The target is a putative RNA-binding Zn ribbon-like protein from Streptosporangiales.

Target sequence: MDAAASRHLLPPAPGEDGRPALALANTWLVTPAGTTDMIGDRELATAWLVEQNLIDSALTLGDPCTARLRTLRHSVRGLLTALTQKEPAPQHALTTVNDALTAVPRAQLLAWSSEQGLYRRRLHPLDQATDHILAELAADAADLLTGPDVPRIAACAAEPCSRFLVRTHGARLWCSVRCGDRVRAARAYARRRRPSSG

Starting minibinder: MLSKEERREIIEDLVDIFFDGADEPGSNGYLELILKDVDEEIVQEAINFAVENYGLDRKEIIDNYKEALKELLKKQ

Here is the predicted structure of the unmutated complex.
């Protein structure tokens, strides 16, 4: 993506710092200017994962990893949508997140080296790097969706904005000042055009 | 001049601007669009509403609002 993608870029929504699952959900950006998928191809997804400190910049992901990342995003977004609309969690979204959580063995192996002696380690072969990345994102999603921030999770109220946020203050409704300004401008313009009934 | 509904909408817009100012001081991109409809009485009502209903800090709101006005006047 080039200059067009930059035109749709918003600052991080409240709550994205330290919550990579929320940041992942917000890589699907809808604005009045159109739709931007910030992980829509291999290069974009790799750059995003590096930005999140989920992979080393030397690691190159394949197209199947990118597709799995976008699938996980879709499911996390579905859970956030259901949560914010006070609807039941979609079963297919739960299945996707749970599959990611369980694809990585939780049991640590017992290993030995001359430097460390006996120690505990995880099995992380290169062909399972994608599973590890997705498990981390899925775990963060589970923490977000079951954690103390749940009462403050909201969808941005400035249609058509697609982003979610963790509210920083009271009834904060917008993910960004830009979204708030858009709605306020529309209200002000409508007020000026209303017929004077008095 | 303003209907009761229009007055309420302006108060709500000001409260939203107060939230934006708490997160990003000096943010005021659309305040100029409503400025002619805003008088001191409406501003006080919006401040009281924000403090009483959302727990925003009164001094911080006032300081941020004054800074936003200064930025708008500099553009003129």
């Amino acid at each position: 993506m080039d200059a067009a993608a930059s035109r749709h870029l918003l600052p991080p929504a409240p709550g994205e710092d330290g919550r990579p699952a929320l940041a992942l959900a917000n890589t699907w950006l809808v604005t009045p200017a159109g739709t931007t998928d910030m992980i829509g191809d291999r290069e974009l997804a790799t750059a995003w994962l590096v930005e999140q400190n989920l992979i080393d910049s030397a690691l190159t992901l394949g197209d199947p990893c990118t597709a799995r990342l976008r699938t996980l995003r879709h499911s996390v977004r579905g859970l956030l949508t259901a949560l914010t609309q006070k609807e039941p969690a979609p079963q297919h979204a739960l299945t996707t997140v749970n599959d990611a959580l369980t694809a990585v063995p939780r049991a640590q192996l017992l290993a030995w080296s001359s430097e460390q002696g006996l120690y505990r380690r995880r099995l992380h072969p290169l062909d399972q790097a994608t599973d590890h990345i997705l498990a981390e994102l899925a775990a963060d999603a589970a923490d977000l969706l079951t954690g103390p921030d749940v009462p403050r999770i909201a969808a941005c109220a400035a249609e058509p904005c697609s982003r979610f946020l963790v509210r920083t203050h009271g009834a904060r409704l917008w993910c960004s000042v830009r979204c708030g300004d858009r709605v306020r401008a529309a209200r002000a313009y409508a007020r000026r055009r209303r017929p004077s009934s008095g | 001049m303003l209907s009761k509904e229009e007055r309420r909408e302006i108060i709500e817009d000001l409260v939203d601007i107060f939230f934006d100012g708490a997160d990003e001081p000096g943010s005021n991109g659309y305040l100029e669009l409503i400025l002619k409809d805003v008088d001191e009485e409406i501003v006080q009502e919006a401040i009281n509403f924000a403090v009483e209903n959302y727990g925003l800090d009164r001094k911080e709101i006032i300081d941020n609002y004054k800074e936003a006005l200064k930025e708008l006047l500099k553009k003129q």

All structures here are computed rather than measured, so read every effect on binding as a prediction.

The first variant makes the substitution Asp20Leu in the binder's first helix. The starting design has no reliable placement on the target, so Asp20 has no known partners. The variant ranks worse. It cannot be placed reliably either, which leaves no contacts to explain the result, and the starting design remains the parent.

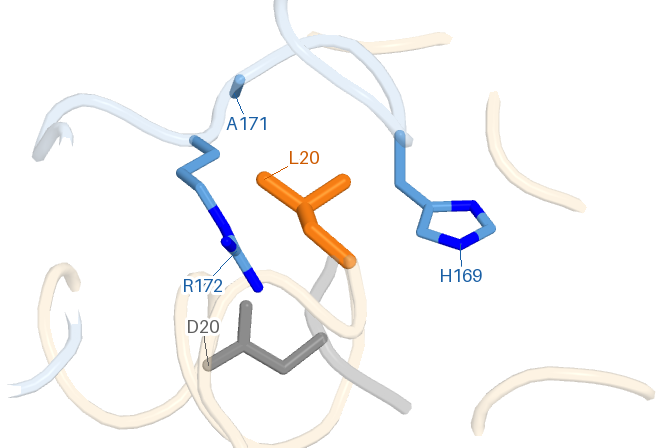
Asp20Leu near target His169, Ala171 and Arg172, with the old binder laid onto the new pose, the old side chain gray, the new one orange and target residues blue. Each close-up shows one of several predicted models, with close polar atoms joined by dashes; the description keeps to bonds found in a majority of the models.

The next variant combines Asp16Glu, Ile17Leu and Gly21Arg in helix 1 with Asn64Ala in helix 4, again with no trustworthy earlier contacts. It far outperforms the start in silico and becomes the parent. The binder now has a defined pose. Glu16 lies against target Trp174 and Arg184 and forms salt bridges with Arg184 and Arg187, while Leu17 also rests on Arg184. Arg21 touches target Val177 and pairs with Asp181, despite sitting near the positive Arg184. Ala64 makes no lasting contact. The charge pairs plausibly help anchor helix 1, but this variant alone cannot apportion the credit.

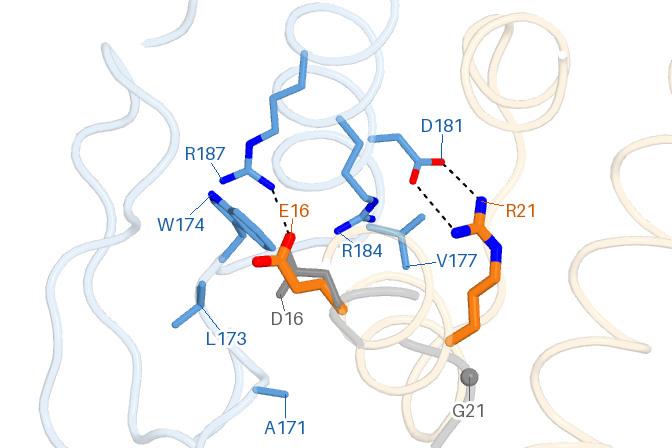
Asp16Glu and Gly21Arg with target Trp174, Val177, Asp181, Arg184 and Arg187.

Glu16Asp reverses one of those substitutions, shortening the side chain that reaches target Trp174, Arg184 and Arg187. The result is a far poorer predicted binder. Asp16 still touches Arg184 but loses both salt bridges, and elsewhere binder Asp23 loses its hydrogen bond to target Thr168. Since the charge is unchanged, glutamate's extra methylene probably supplies useful reach.

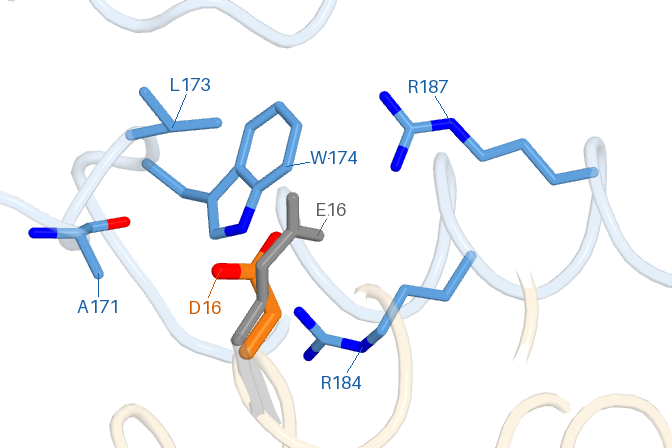
Glu16Asp beside target Trp174, Arg184 and Arg187.

Earlier in helix 1, Glu9 lies against target Arg191 and forms salt bridges with it and Arg194. Glu9Asp is predicted to diminish binding. Asp9 only grazes Arg191, which suggests that the shorter side chain holds its carboxylate too far from both arginines.

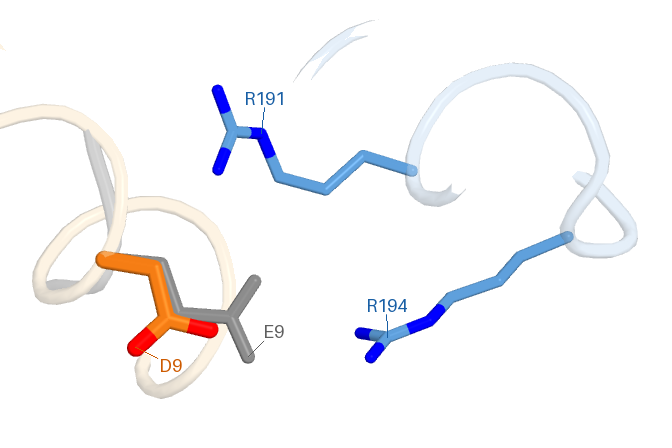
Glu9Asp with target Arg191 and Arg194.

Asp20Leu is now tried in the current parent, where Asp20 forms salt bridges with target Arg172 and Arg184. It ranks far worse, and the binder no longer settles into a dependable pose. Leucine branches much as aspartate does but has no charge, so it likely leaves the two arginines without an important partner.

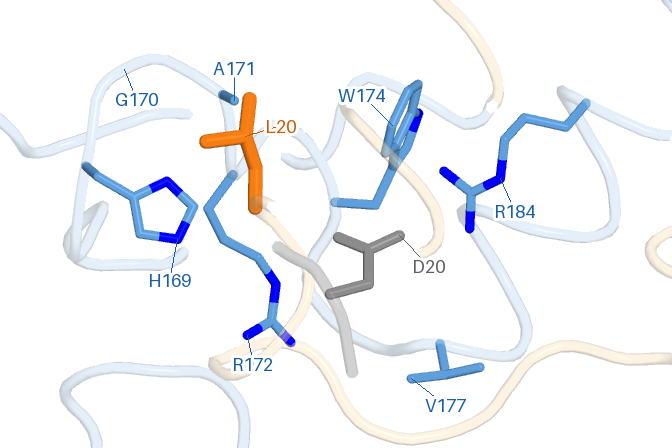
Asp20Leu laid onto the parent's pose, among target Arg172, Trp174, Val177 and Arg184.

Next door, Phe19Ile replaces an aromatic ring that rests on target His169 and Ala171. This variant is superior by the score and becomes the parent. Ile19 keeps both contacts and adds one with target Arg172. A compact, branched hydrophobe may fit this target loop more closely than a flat ring.

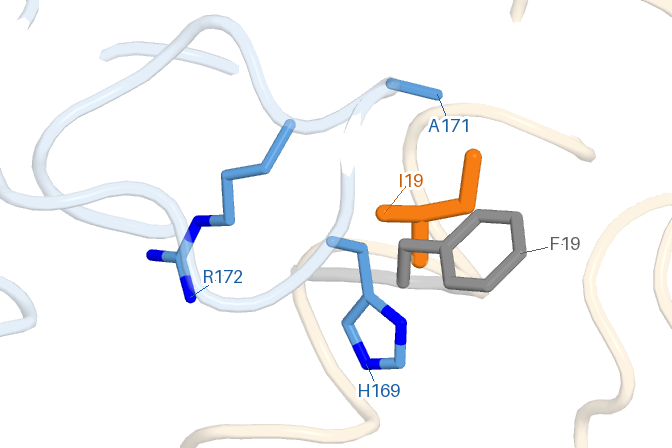
Phe19Ile against target His169, Ala171 and Arg172.

Arg21Val changes a helix 1 residue that, in this parent, leans on target Val177. The variant underperforms in silico. Val21 hardly reaches Val177, and other contacts rearrange: binder Asp23 and Tyr30 gain interactions, while Leu33 loses its packing with target Ala185 and a backbone hydrogen bond to Arg192. Shorter reach, lost charge and valine's lower helix propensity could all contribute.

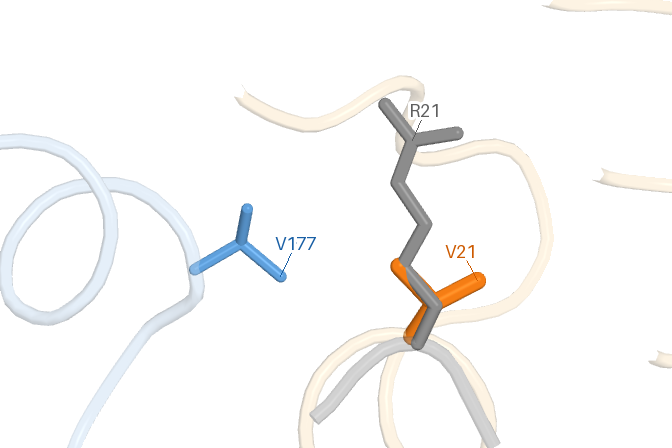
Arg21Val next to target Val177.

Ser3Ala, Leu17Phe, Asp20Tyr and Ile34Thr arrive together. In the parent, Ser3 in the opening loop brushes target Ser197, Leu17 rests on Arg184, and Ile34 in helix 2 skims Ala188 and Arg192. Asp20 bridges target Arg172 and Arg184 while touching Trp174 and Val177. The combination is far inferior by the score. No reliable pose remains, and although the lost Asp20 charge is a natural suspect, the four effects cannot be separated here.

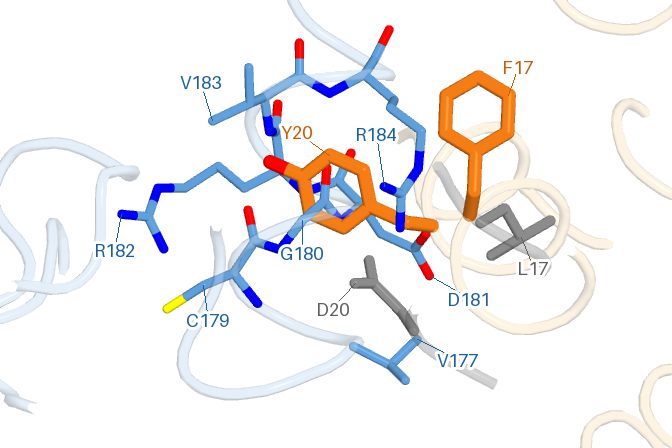
Asp20Tyr and Leu17Phe laid onto the parent's pose, near target Val177, Asp181 and Arg184.

Asp20Tyr on its own puts a phenol ring in place of the carboxylate between target Arg172 and Arg184. It is predicted to diminish binding sharply, and the binder's placement is again uncertain. This substitution is thus enough to cause a large drop, probably through lost charge and added bulk, though that does not show its three earlier companions to be harmless.

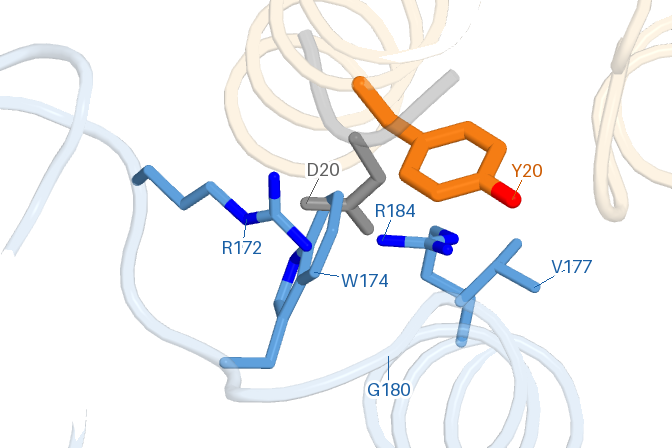
Asp20Tyr with target Arg172, Trp174, Val177 and Arg184.

In helix 2, Tyr30 lies across Asp181, Arg184 and Ala185 of a target helix. With Tyr30Gly, the design ranks far worse. Gly30 makes only glancing contact with Asp181 and Ala185. Removing the ring takes away a broad packing surface, and glycine's flexibility may also loosen the binder's helix.

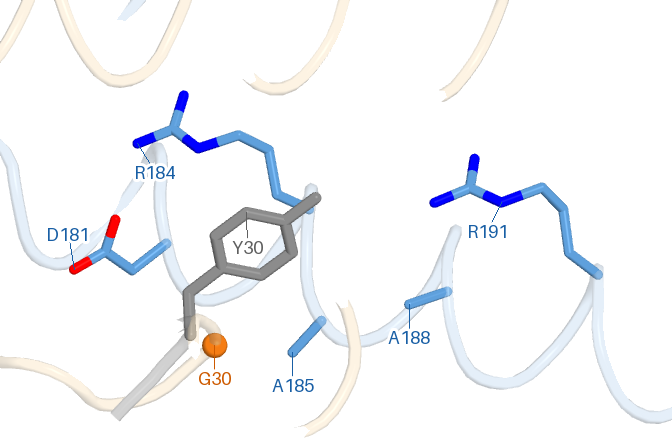
Tyr30Gly facing target Asp181, Arg184 and Ala185.

Asp20His offers target Arg172 and Arg184 a polar ring in place of their shared salt bridge partner. It underperforms the parent in silico by a wide margin, and no convincing pose emerges. Histidine can form hydrogen bonds, but like leucine and tyrosine it is larger than aspartate and lacks a negative charge. All three results point to a site that prefers a small acid.

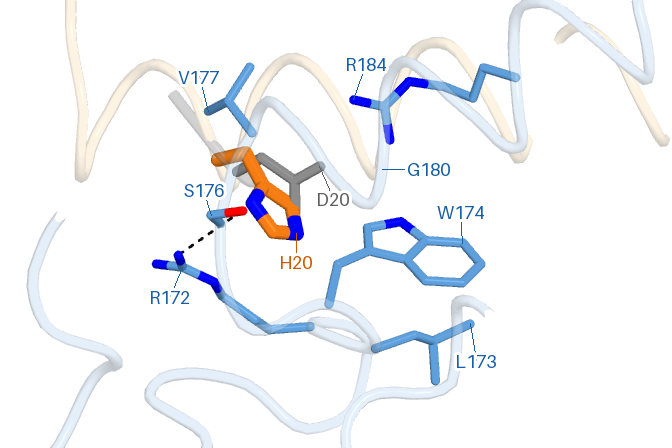
Asp20His among target Arg172, Trp174, Val177 and Arg184.

Glu16Asp returns, this time in the parent carrying Ile19, where Glu16 touches target Trp174 and pairs with Arg184 and Arg187. The variant is a poorer predicted binder, though the drop is smaller than before. Asp16 keeps the Arg184 salt bridge and hydrogen bonds to Trp174, but misses Arg187. That loss is common to both attempts, supporting the idea that length matters here.

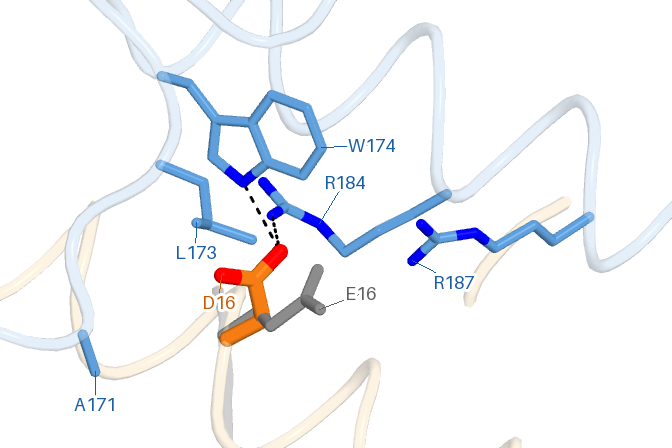
Glu16Asp in the Ile19 background, with target Trp174, Arg184 and Arg187.

Gln44Arg adds a positive charge in helix 3, where Gln44 has no persistent contact with the target. The variant ranks about the same, and the parent is kept. Arg44 finds no steady partner either, so the charge is probably too remote to matter.

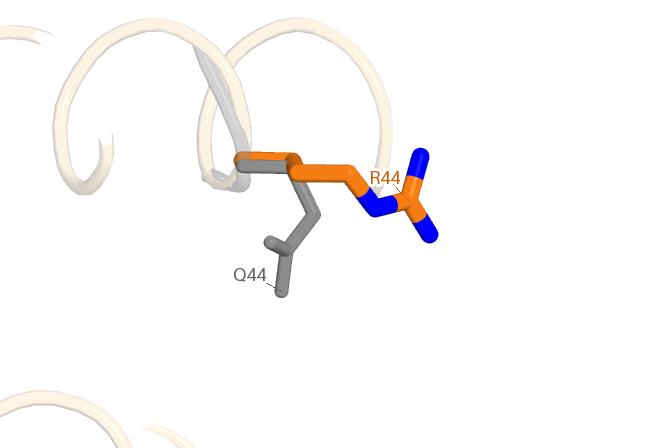
Gln44Arg, with no target residue close enough to show.

Ala68Leu enlarges a helix 4 residue that also makes no regular contact with the target. It is predicted to boost binding and is carried forward. Leu68 stays off the interface, while binder Tyr30 gains a contact with target Arg178. Leucine might improve packing within the binder, but the contacts do not directly explain the gain.

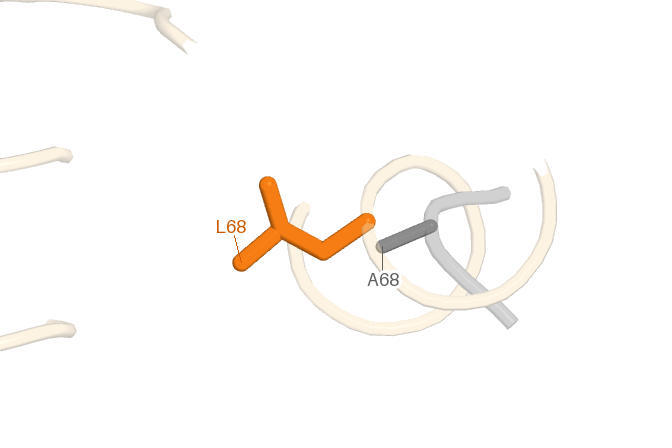
Ala68Leu, with no target residue near enough to draw.

Another variant combines Ile10Asp, Glu24Phe, Ile34Arg and Asp37Gln. In the parent, Ile10 rests on target Arg191, and Ile34 on Asp181, Arg184 and Ala185. The binder's loop residue Glu24 pairs with target Arg172, touches Ser176 and Val177, and hydrogen bonds to the Val177 backbone. Asp37, in another binder loop, pairs with target Arg192.

By the score, this variant is far inferior. The pose shifts, Asp10 and Gln37 have no stable partners, and Arg34 sits near the like charge of target Arg191. Phe24 touches target Pro14, Arg172, Ser176 and Val177 but lacks the old salt bridge and hydrogen bond. Lost pairing and new repulsion probably outweigh a new bridge from binder Glu5 to target Arg194, though no single substitution can be blamed.

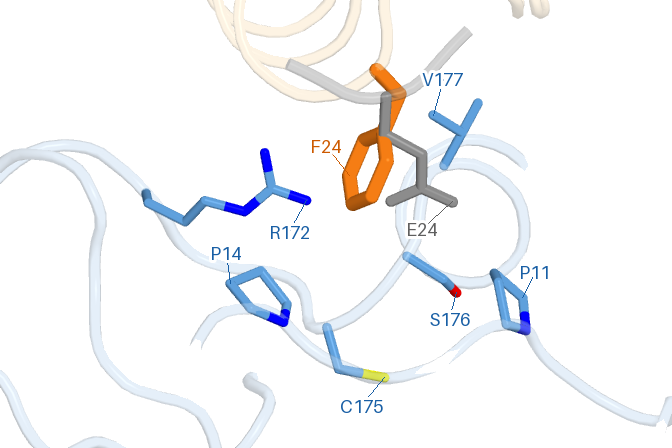
Glu24Phe with target Pro14, Arg172, Ser176 and Val177.

The best design overall is the Ala68Leu variant, which also carries Asp16Glu, Ile17Leu, Phe19Ile, Gly21Arg and Asn64Ala. It ranks far better than the start and has a confidently modelled interface.

Final sequence: MLSKEERREIIEDLVELFIDRADEPGSNGYLELILKDVDEEIVQEAINFAVENYGLDRKEIIDAYKELLKELLKKQ

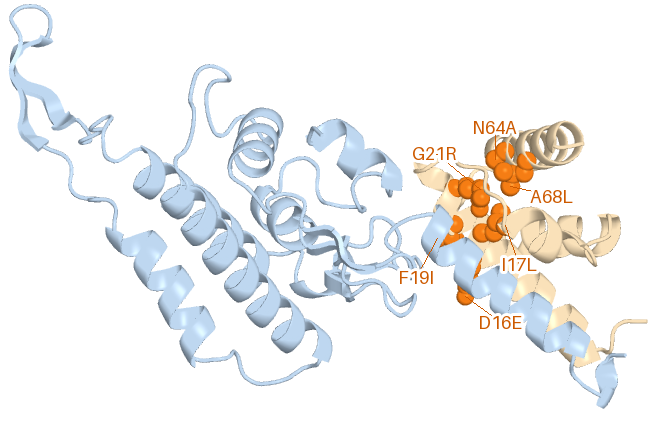
The final complex, with the target pale blue, the binder pale orange and side chains that differ from the start as orange spheres.

Against this arginine-rich site, the predictions favor a binder with a row of acids along helix 1, each of a suitable length. Asp20 has the strongest support, since it bridges target Arg172 and Arg184, and leucine, tyrosine and histidine each erase the defined pose. Glutamate is preferred to aspartate at position 16, where it reaches target Arg184 and Arg187, and at position 9, where it reaches Arg191 and Arg194. Binder Asp13, Asp23, Glu24 and Asp37 extend the modelled salt bridge network, although none is tested alone.

Around those charges, the predictions favor close packing: isoleucine over phenylalanine at position 19 against the target's His169 to Arg172 loop, arginine over valine at 21 beside target Val177, and tyrosine over glycine at 30. Binder Leu33 and Ile34 add hydrophobic contact with the target helix, and leucine is favored at 68, away from the interface. The changes to avoid are removing the charge at position 20, shortening the side chains at 9, 16 and 21, and stripping the ring from 30. New positive charges facing the target's arginines also deserve caution, though that evidence comes only from a combined variant.